# Designing a minibinder against bacterial GDP-mannose pyrophosphatase

Target, GDP-mannose pyrophosphatase: MLQHWRTLSSRAIHENPWWTYRLDDFEIPGGVKGQYHYVHTAGSSMVVPLTDDGRIIMVNQYRYLGRRESMEFPCGSLQHGQTYLETAHQELREEAGYTARTLESVGRFNPYNGVTDEMCEVFVATGLSPTQAQPDATEEFEVVACRPAELEALISQAKVWDGMTLAAWALARETVLGRLG

Starting binder: GKERTKKQEKAMKDFYDEFEEKGEKIVKKYKKSGDKSPAGKKAYKKELDKFQAKSHDAFKKLLKDFKFDKNDDELYNALFKIQSPVYKVYEQ

Co-folded model of the target and the binder:
């Protein structure tokens, strides 16, 4: 079992509305000191929405950094002291246009643990109800429904390239398939 | 925003008071027990899911019965927020 390191100091190097670049000075057991540069966020929530008839709701959006479209689960950053659950509900409504009777947490992952301290919590959403207020979904997102087998085929063909979506599916897959029988 | 009737305001208040109280009871019960075993966490997860379902069902009925503005983001965000105290105990 590995011993934990001690943070000696921590400071912000750069801030923007979406994340903070931080620098920590640390000490490992035995007294060796170092510095760690990383991206700090408040966290994120990702939702795997499952319809009563066994389809998964996804969103297709343009990703500037990849210069291409990306088929993803609804996802968003925690804001204003929100919990992961609050954020999950909000992003599902804003991006995909649904509320859910139940959001079941299936775990958390870190999207890039050498670079960021971000944790993303993944929820499976069931009992979906469409909402009539979907202004963000109409301009920036294309809502797509697929069956789990179709999603698995897209993944095996490397057509799902968002690592957060791949990780979320890894956490949610057994729960989703179990709900389908 | 849109003006709400007194009937709508009372129905809103009654709904949020009810589920705030139900949520507090769940939190107090499970914080005091402190059962963090796998079985205890599973039981609490079921209580959280049940609370979500009941509050969501009651919220949908509230909107329909009292003809609230379907674009009233404050109502949806308050529903989402009312579940947070119960969720926070699950994550501790």
């Amino acid at each position: 079992m590995l011993q934990h390191w001690r943070t000696l100091s921590s400071r912000a190097i750069h801030e923007n509305p979406w994340w903070t670049y931080r620098l920590d000075d640390f000490e490992i057991p035995g007294g060796v000191k170092g510095q760690y540069h990383y991206v700090h966020t408040a966290g994120s929530s990702m939702v795997v929405p499952l319809t009563d008839d066994g389809r998964i709701i996804m969103v297709n959006q343009y990703r500037y950094l990849g210069r291409r479209e990306s088929m993803e689960f609804p996802c968003g950053s925690l804001q204003h002291g929100q919990t992961y659950l609050e954020t999950a509900h909000q992003e599902l409504r804003e991006e995909a246009g649904y509320t859910a009777r139940t959001l079941e947490s299936v775990g958390r992952f870190n999207p890039y643990n050498g670079v960021t301290d971000e944790m993303c919590e993944v929820f499976v959403a069931t009992g979906l109800s469409p909402t009539q207020a979907q202004p963000d979904a109409t301009e920036e997102f294309e809502v797509v429904a697929c069956r789990p087998a179709e999603l698995e085929a897209l993944i095996s063909q490397a057509k799902v390239w968002d690592g957060m979506t791949l990780a979320a599916w890894a956490l949610a897959r057994e729960t989703v398939l179990g709900r389908l029988g | 925003g849109k003006e709400r009737t007194k009937k709508q305001e009372k129905a809103m208040k009654d709904f949020y008071d009810e589920f705030e109280e139900k949520g507090e009871k769940i939190v107090k019960k499970y914080k005091k027990s402190g059962d963090k075993s796998p079985a205890g966490k599973k039981a609490y997860k079921k209580e959280l899911d049940k609370f979500q379902a009941k509050s969501h069902d009651a919220f949908k009925k509230l909107l329909k019965d009292f003809k609230f503005d379907k674009n009233d983001d404050e109502l949806y965000n308050a529903l989402f927020k009312i579940q947070s105290p119960v969720y926070k105990v699950y994550e501790q």

All structures and binding outcomes here are computed predictions, not measurements.

## The helix and strand around target H89 and T99

Round 1. The binder changes K to R at position 41, which has no steady target contact, and F to Y at position 80, where helix 3 rests against target E86, H89, Q90 and T99. Is any binding penalty expected?

Prediction: None, and no bonus either, so the starting binder remains the working design. Y80 keeps only target H89, and some hydrogen bonds disappear elsewhere. Either ring seems acceptable here.

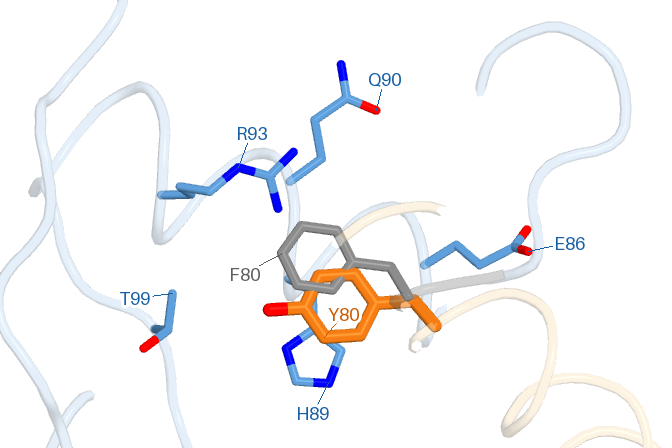
F to Y at binder position 80, with the old side chain gray, the new one orange, and target E86, H89, Q90, R93 and T99 blue. Throughout, dashed lines are the polar contacts of just the one model drawn; some don't hold up in repeat predictions, and the text doesn't count them.

Round 2. Binder helix 2 takes Q to S at position 52 and H to N at position 56. The glutamine touches target T102 and hydrogen-bonds to the L103 backbone; the histidine bonds to target T99 and lies against A100 and R101. Should this pair be avoided?

Prediction: Yes, modelled binding drops sharply, and the pair is discarded. No reliable bound arrangement emerges. The shorter side chains may fail to reach the target strand, though neither can be blamed separately.

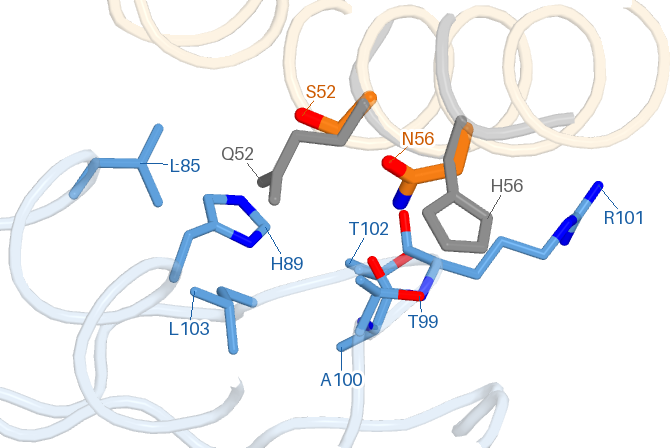
Q to S at position 52 and H to N at position 56, overlaid on the earlier pose beside target T99 to L103.

Round 3. The replacements are K to E at position 70, a loop residue grazing target R93, and F to M at position 80, whose ring meets target E86, H89, Q90 and T99. How does the variant compare with the working design?

Prediction: It is expected to bind worse and is set aside. M80 touches only target H89, but so does the tolerated tyrosine. The cost may come from losing the flat ring or from reversing the loop's charge.

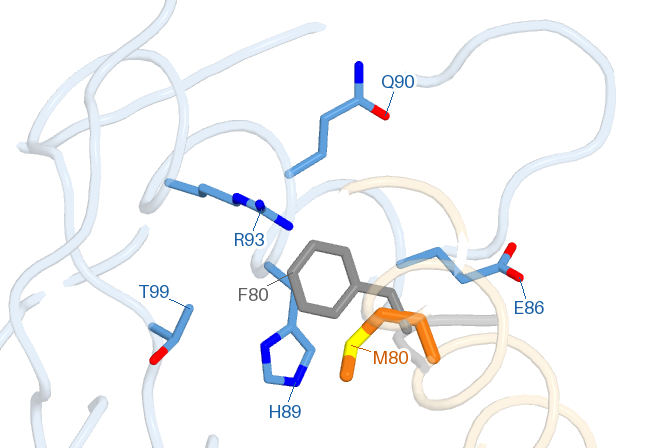
F to M at position 80, with target E86, H89, Q90 and T99.

Round 4. The binder takes K to E at position 31, in helix 1 without a steady target partner, and D to L at position 73, where helix 3 forms a salt bridge with target R93. What does this do to binding?

Prediction: It greatly weakens computed binding and is not kept. The complex cannot be modelled with confidence. Losing the bridge could matter, as could a charge reversal within the binder; this round cannot separate them.

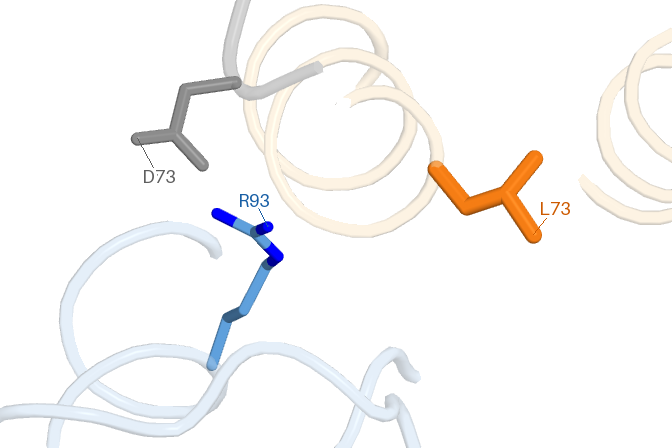
D to L at position 73, overlaid on the earlier pose beside target R93.

## Binder helix 2 along the target strand

Round 5. H to Y at position 56 accompanies F to Y at position 80. The histidine contacts target T99, A100 and R101, and the phenylalanine target E86, H89, Q90 and T99. How would you characterise the outcome?

Prediction: Improved binding in the model, making this the working design. Y56 lies along target T99, A100 and R101 and hydrogen-bonds to both T99 and S129, while binder K60 loses its bond to target S129. Since Y80 brings no gain in round 1, the longer ring and hydroxyl at position 56 are the likelier cause.

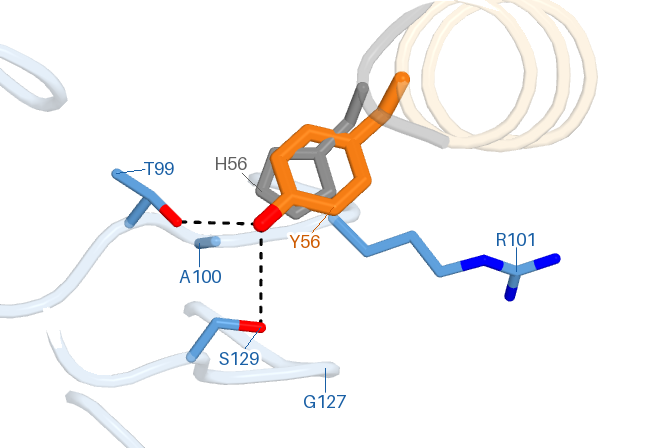
H to Y at position 56, with target T99, A100, R101 and S129.

Round 6. Next come A to V at position 53, which touches target R101, and Y to K at position 56, which spans target T99 to R101 and reaches S129. Is there any predicted penalty?

Prediction: Yes, a large one, so the working design stands. The binder has no dependable placement. Lysine probably cannot reproduce the ring's packing and may repel target R101, while valine could add crowding.

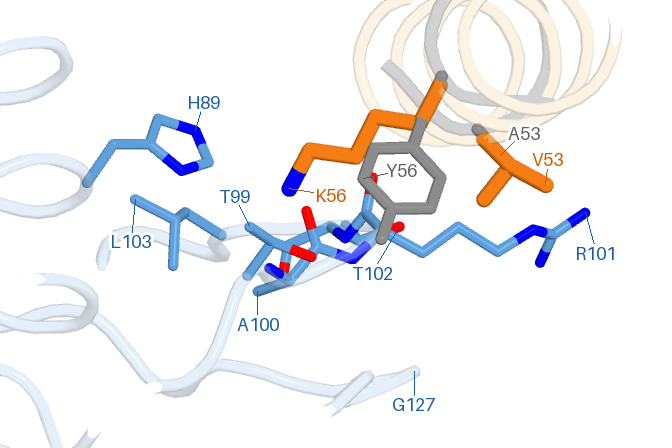
A to V at position 53 and Y to K at position 56, overlaid on the earlier pose beside target T99 to L103.

Round 7. The binder changes Q to R at position 52, which meets target T102 and the L103 backbone, and Y to W at position 80, which leans on target H89. Should these replacements be avoided?

Prediction: Yes, as a pair: expected binding falls steeply, and both are dropped. No trustworthy complex results. Either larger side chain might overfill its space.

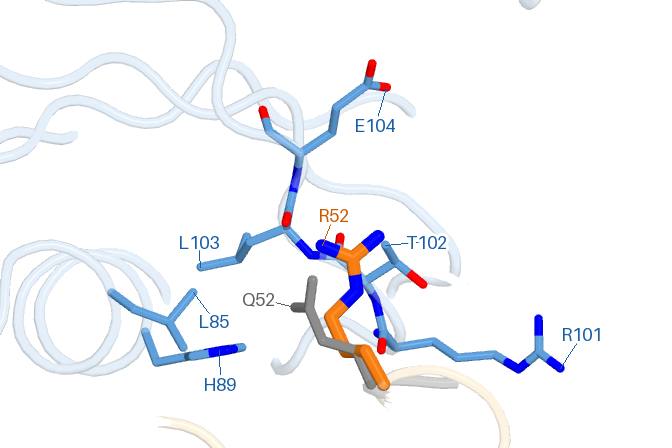
Q to R at position 52, overlaid on the earlier pose beside target R101 to E104.

Round 8. K to I at position 45 replaces a helix 2 lysine that pairs with target E104 and bonds to the S105 backbone. Y to E at position 56 replaces the ring on target T99 to R101. How does binding compare with the working design?

Prediction: The variant is computed to bind far worse and is discarded. Its placement is uncertain. Giving up a salt bridge, a well-packed ring or both plausibly explains the loss.

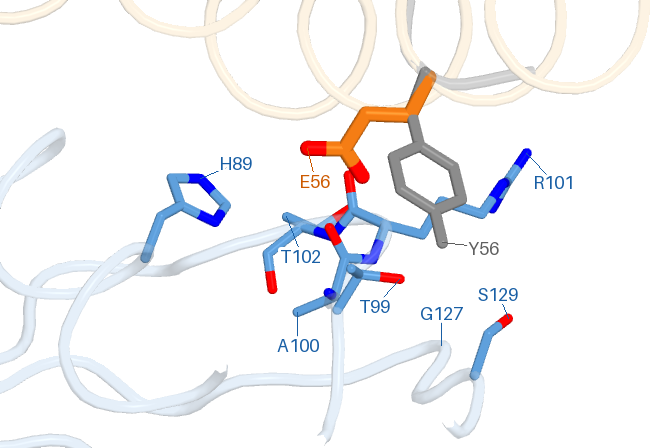
Y to E at position 56, overlaid on the earlier pose beside target T99, R101 and S129.

Round 9. The replacements are K to N at position 36, a loop site with no lasting target contact, and Y to F at position 80, against target H89. What do they do to binding?

Prediction: Nothing notable; modelled binding holds steady, and the working design keeps Y80. F80 still meets target H89. The hydroxyl appears dispensable, which supports crediting Y56 in round 5.

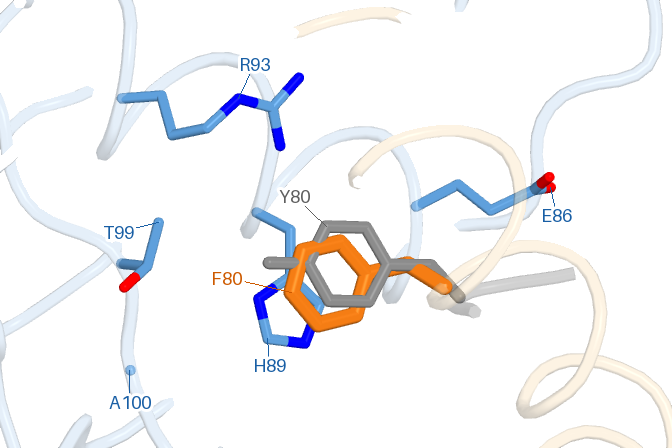
Y to F at position 80, with target E86, H89 and R93.

Round 10. The binder takes D to L at position 49 in helix 2 and Y to H at position 76 in helix 3. The aspartate touches target T102 and sits near the similarly negative E104; the tyrosine rests on target T99. How would you characterise the result?

Prediction: Improved computed binding, and both replacements enter the working design. L49 lies against target E104, H76 meets target R93, and binder Y80 gains contact with target E86 and R93. Relief of charge repulsion is a plausible reason, but the repacking around position 76 may matter as much.

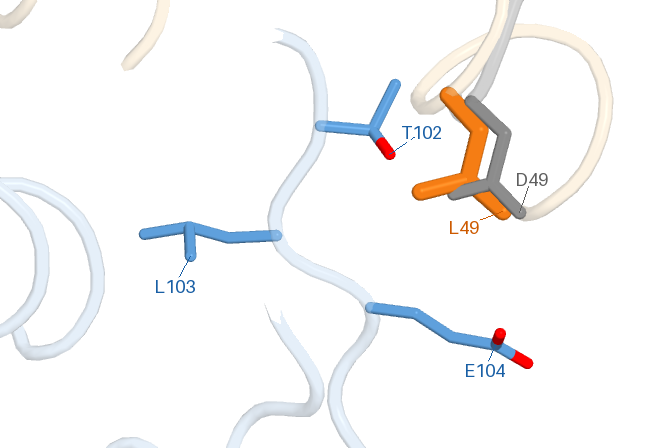
D to L at position 49, with target T102, L103 and E104.

## The target strand and the patch around L85 and E121

Round 11. L to Y at position 49, beside target E104, comes with Y to F at position 87 in helix 3. Binder Y87 nestles among target T83, Y84, L85, E121 and F123, hydrogen-bonding to E121. Is any penalty expected?

Prediction: Yes, a penalty, so neither is kept. F87 loses the hydrogen bond and contact with target T83 and Y84. Y49 bonds to the target S105 backbone as binder K45 lets go of it. The missing hydroxyl at position 87 is a reasonable suspect, though both sites change.

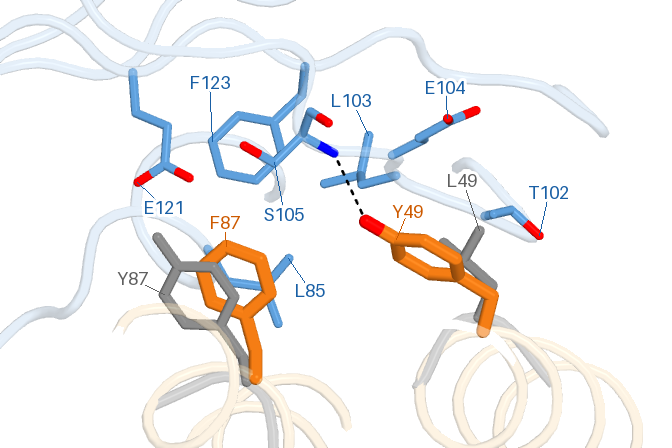
L to Y at position 49 and Y to F at position 87, with target L85, E104, S105, E121 and F123.

Round 12. The binder changes Q to M at position 52, which contacts target T102 and the L103 backbone, and E to Q at position 91, where helix 3 forms a salt bridge with target R108 near E121. Should this pair be avoided?

Prediction: Yes, predicted binding drops heavily, and the working design stays. The binder shifts, and neither new residue holds a target contact. Methionine lacks glutamine's amide, so the missing backbone hydrogen bond may let the helix slip.

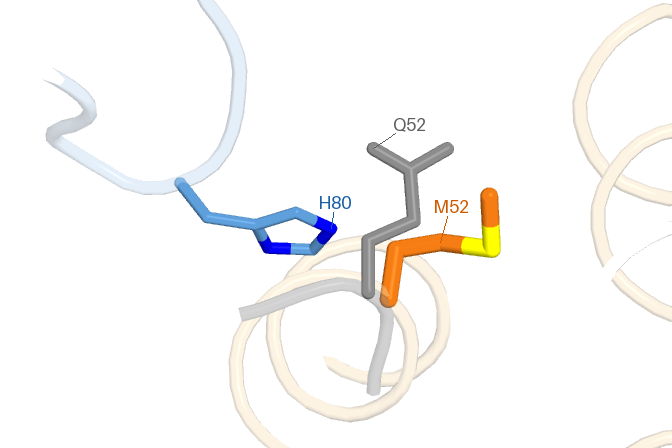
Q to M at position 52, with the earlier binder overlaid on the new pose and target H80 drawn.

Round 13. Y to K at position 56, the ring contacting target T99 to R101 and S129, now comes with K to N at position 70, a loop residue currently without a steady target partner. How does the variant compare with the working design?

Prediction: It is modelled to bind much worse and is dropped. No convincing bound structure appears. Lysine at position 56 has now fared badly alongside different replacements, making it the probable cause.

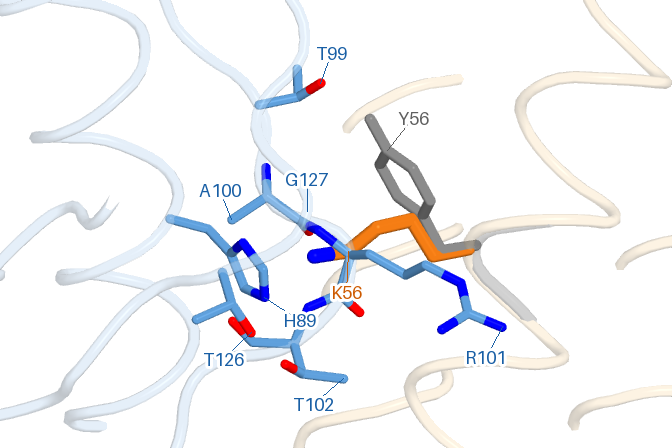
Y to K at position 56, overlaid on the earlier pose beside target T99, A100 and R101.

## Binder helix 3 and its neighbours

Round 14. Helix 3 takes Y to F at position 80, against target E86, H89 and R93, and Q to E at position 83, which hydrogen-bonds to target H89. What does this do to binding?

Prediction: Little; expected binding stays level, and the working design is unchanged. F80 touches only target H89, while E83 retains the hydrogen bond and also meets target L85. Glutamate's similar length and ability to accept that bond probably let it stand in.

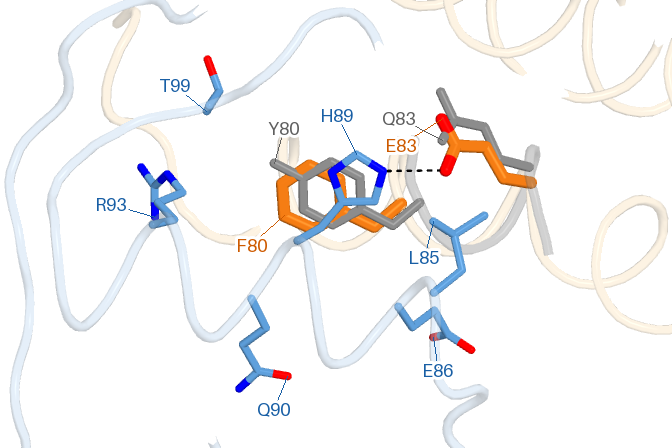
Y to F at position 80 and Q to E at position 83, with target L85, E86, H89 and R93.

Round 15. The replacements are Q to Y at position 52, which engages target T102 and the L103 backbone, and Q to T at position 83, the partner of target H89. How would you characterise the outcome?

Prediction: Severely impaired binding in the model, so both are discarded. The binder sits differently, with Y52 making no steady contact and T83 just brushing target Y98. The two glutamines' hydrogen bonds may help align the helices on the target.

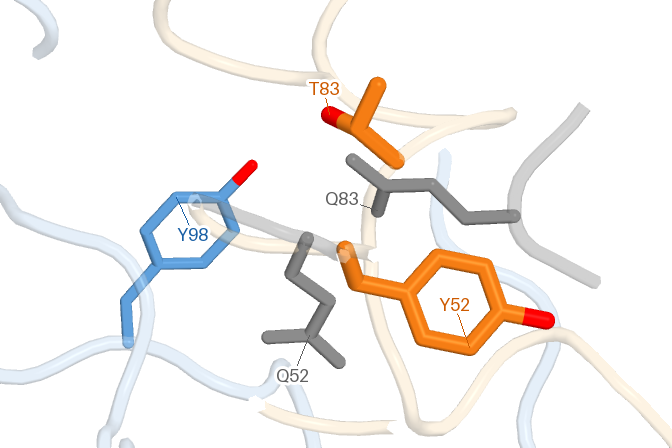
Q to Y at position 52 and Q to T at position 83, with the earlier binder overlaid on the new pose and target Y98 drawn.

Round 16. The binder takes L to F at position 49, against target E104, and Y to F at position 87, which bonds to target E121 amid T83, Y84, L85 and F123. Is there any predicted penalty?

Prediction: Yes, and the working design stands. F49 touches target T102 and E104, while F87 meets target L85, S105 and F123 but leaves E121. This again implicates the hydroxyl, although both F87 variants also carry a ring at position 49 and lose binder K45's bond to target S105.

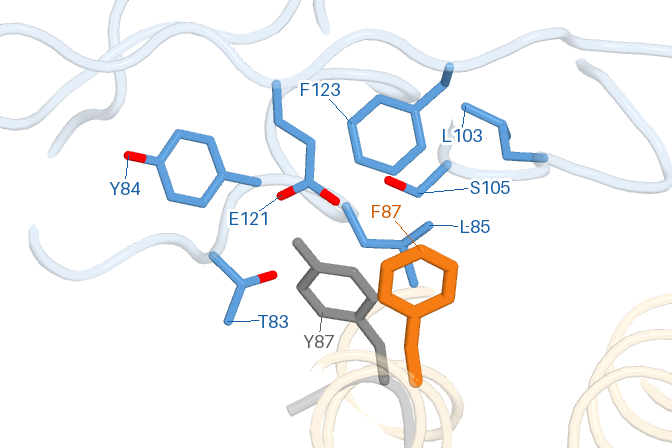
Y to F at position 87, with target T83, Y84, L85, E121 and F123.

Round 17. D to L at position 73 and E to Q at position 91 replace the binder's salt-bridge partners for target R93 and R108, respectively. Should they be avoided?

Prediction: Not necessarily; the computed effect is neutral, and they are not adopted. L73 rests against target R93, and Q91 skims target Y84, R108 and E121. Neither bridge seems essential here. Suspicion therefore moves to position 52 in round 12 and to position 31 in round 4, although that round starts from a different design.

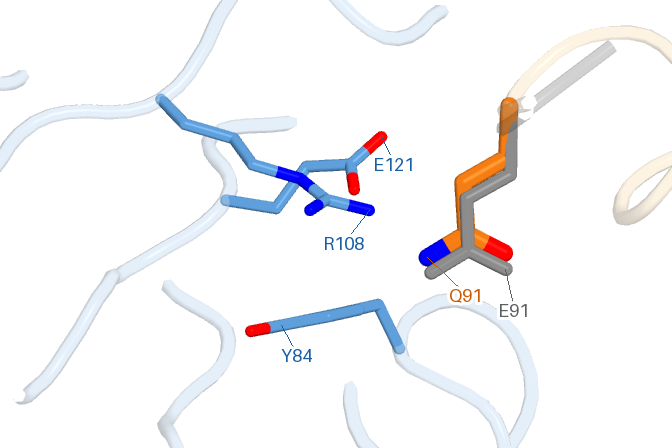
E to Q at position 91, with target Y84, R108 and E121.

Round 18. Helix 3 changes K to R at position 81, which lightly touches target E86, and Y to E at position 87, seated among target T83, Y84, L85, E121 and F123. How does binding compare with the working design?

Prediction: The variant is expected to bind worse and is not kept. R81 still only grazes target E86. E87 packs against target L85 alone and brings negative charge near target E121, so lost packing and repulsion are the likely causes.

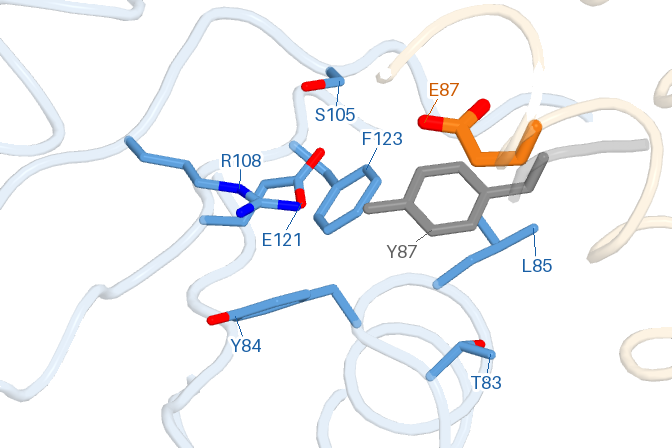
Y to E at position 87, with target L85, R108, E121 and F123.

## The whole interface

The best design comes from round 10 and is predicted to bind far better than the start, with a confidently modelled interface. It carries D to L at position 49, H to Y at position 56, Y to H at position 76 and F to Y at position 80.

Final binder: GKERTKKQEKAMKDFYDEFEEKGEKIVKKYKKSGDKSPAGKKAYKKELLKFQAKSYDAFKKLLKDFKFDKNDDELHNALYKIQSPVYKVYEQ

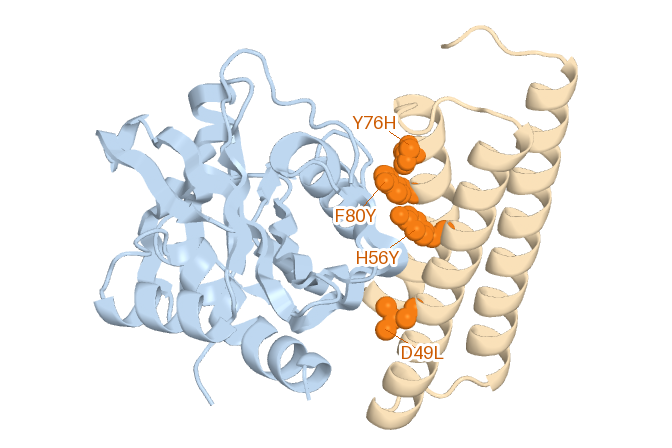
The final complex, with the target pale blue, the binder pale orange and side chains that differ from the start as orange spheres.

On binder helix 2, the predictions favor glutamine at position 52, bonded to the target L103 backbone, and tyrosine at position 56, covering target T99 to R101 and reaching S129. Variants with S, R, M or Y at position 52, or N, K or E at position 56, all fare far worse, though each carries a second replacement. Leucine at position 49 and histidine at position 76 are favored as a pair, with binder K45 retained opposite target E104.

On helix 3, they favor tyrosine at position 87, packed against target L85 and F123 and bonded to E121. Position 80 accepts F or Y, and position 83 accepts Q or E as a partner for target H89. The salt bridges from positions 73 and 91 appear optional in the final design. The predictions argue against acidic side chains at positions 49 and 87, facing target E104 and E121, and more tentatively against rings at position 49 and M or W at position 80.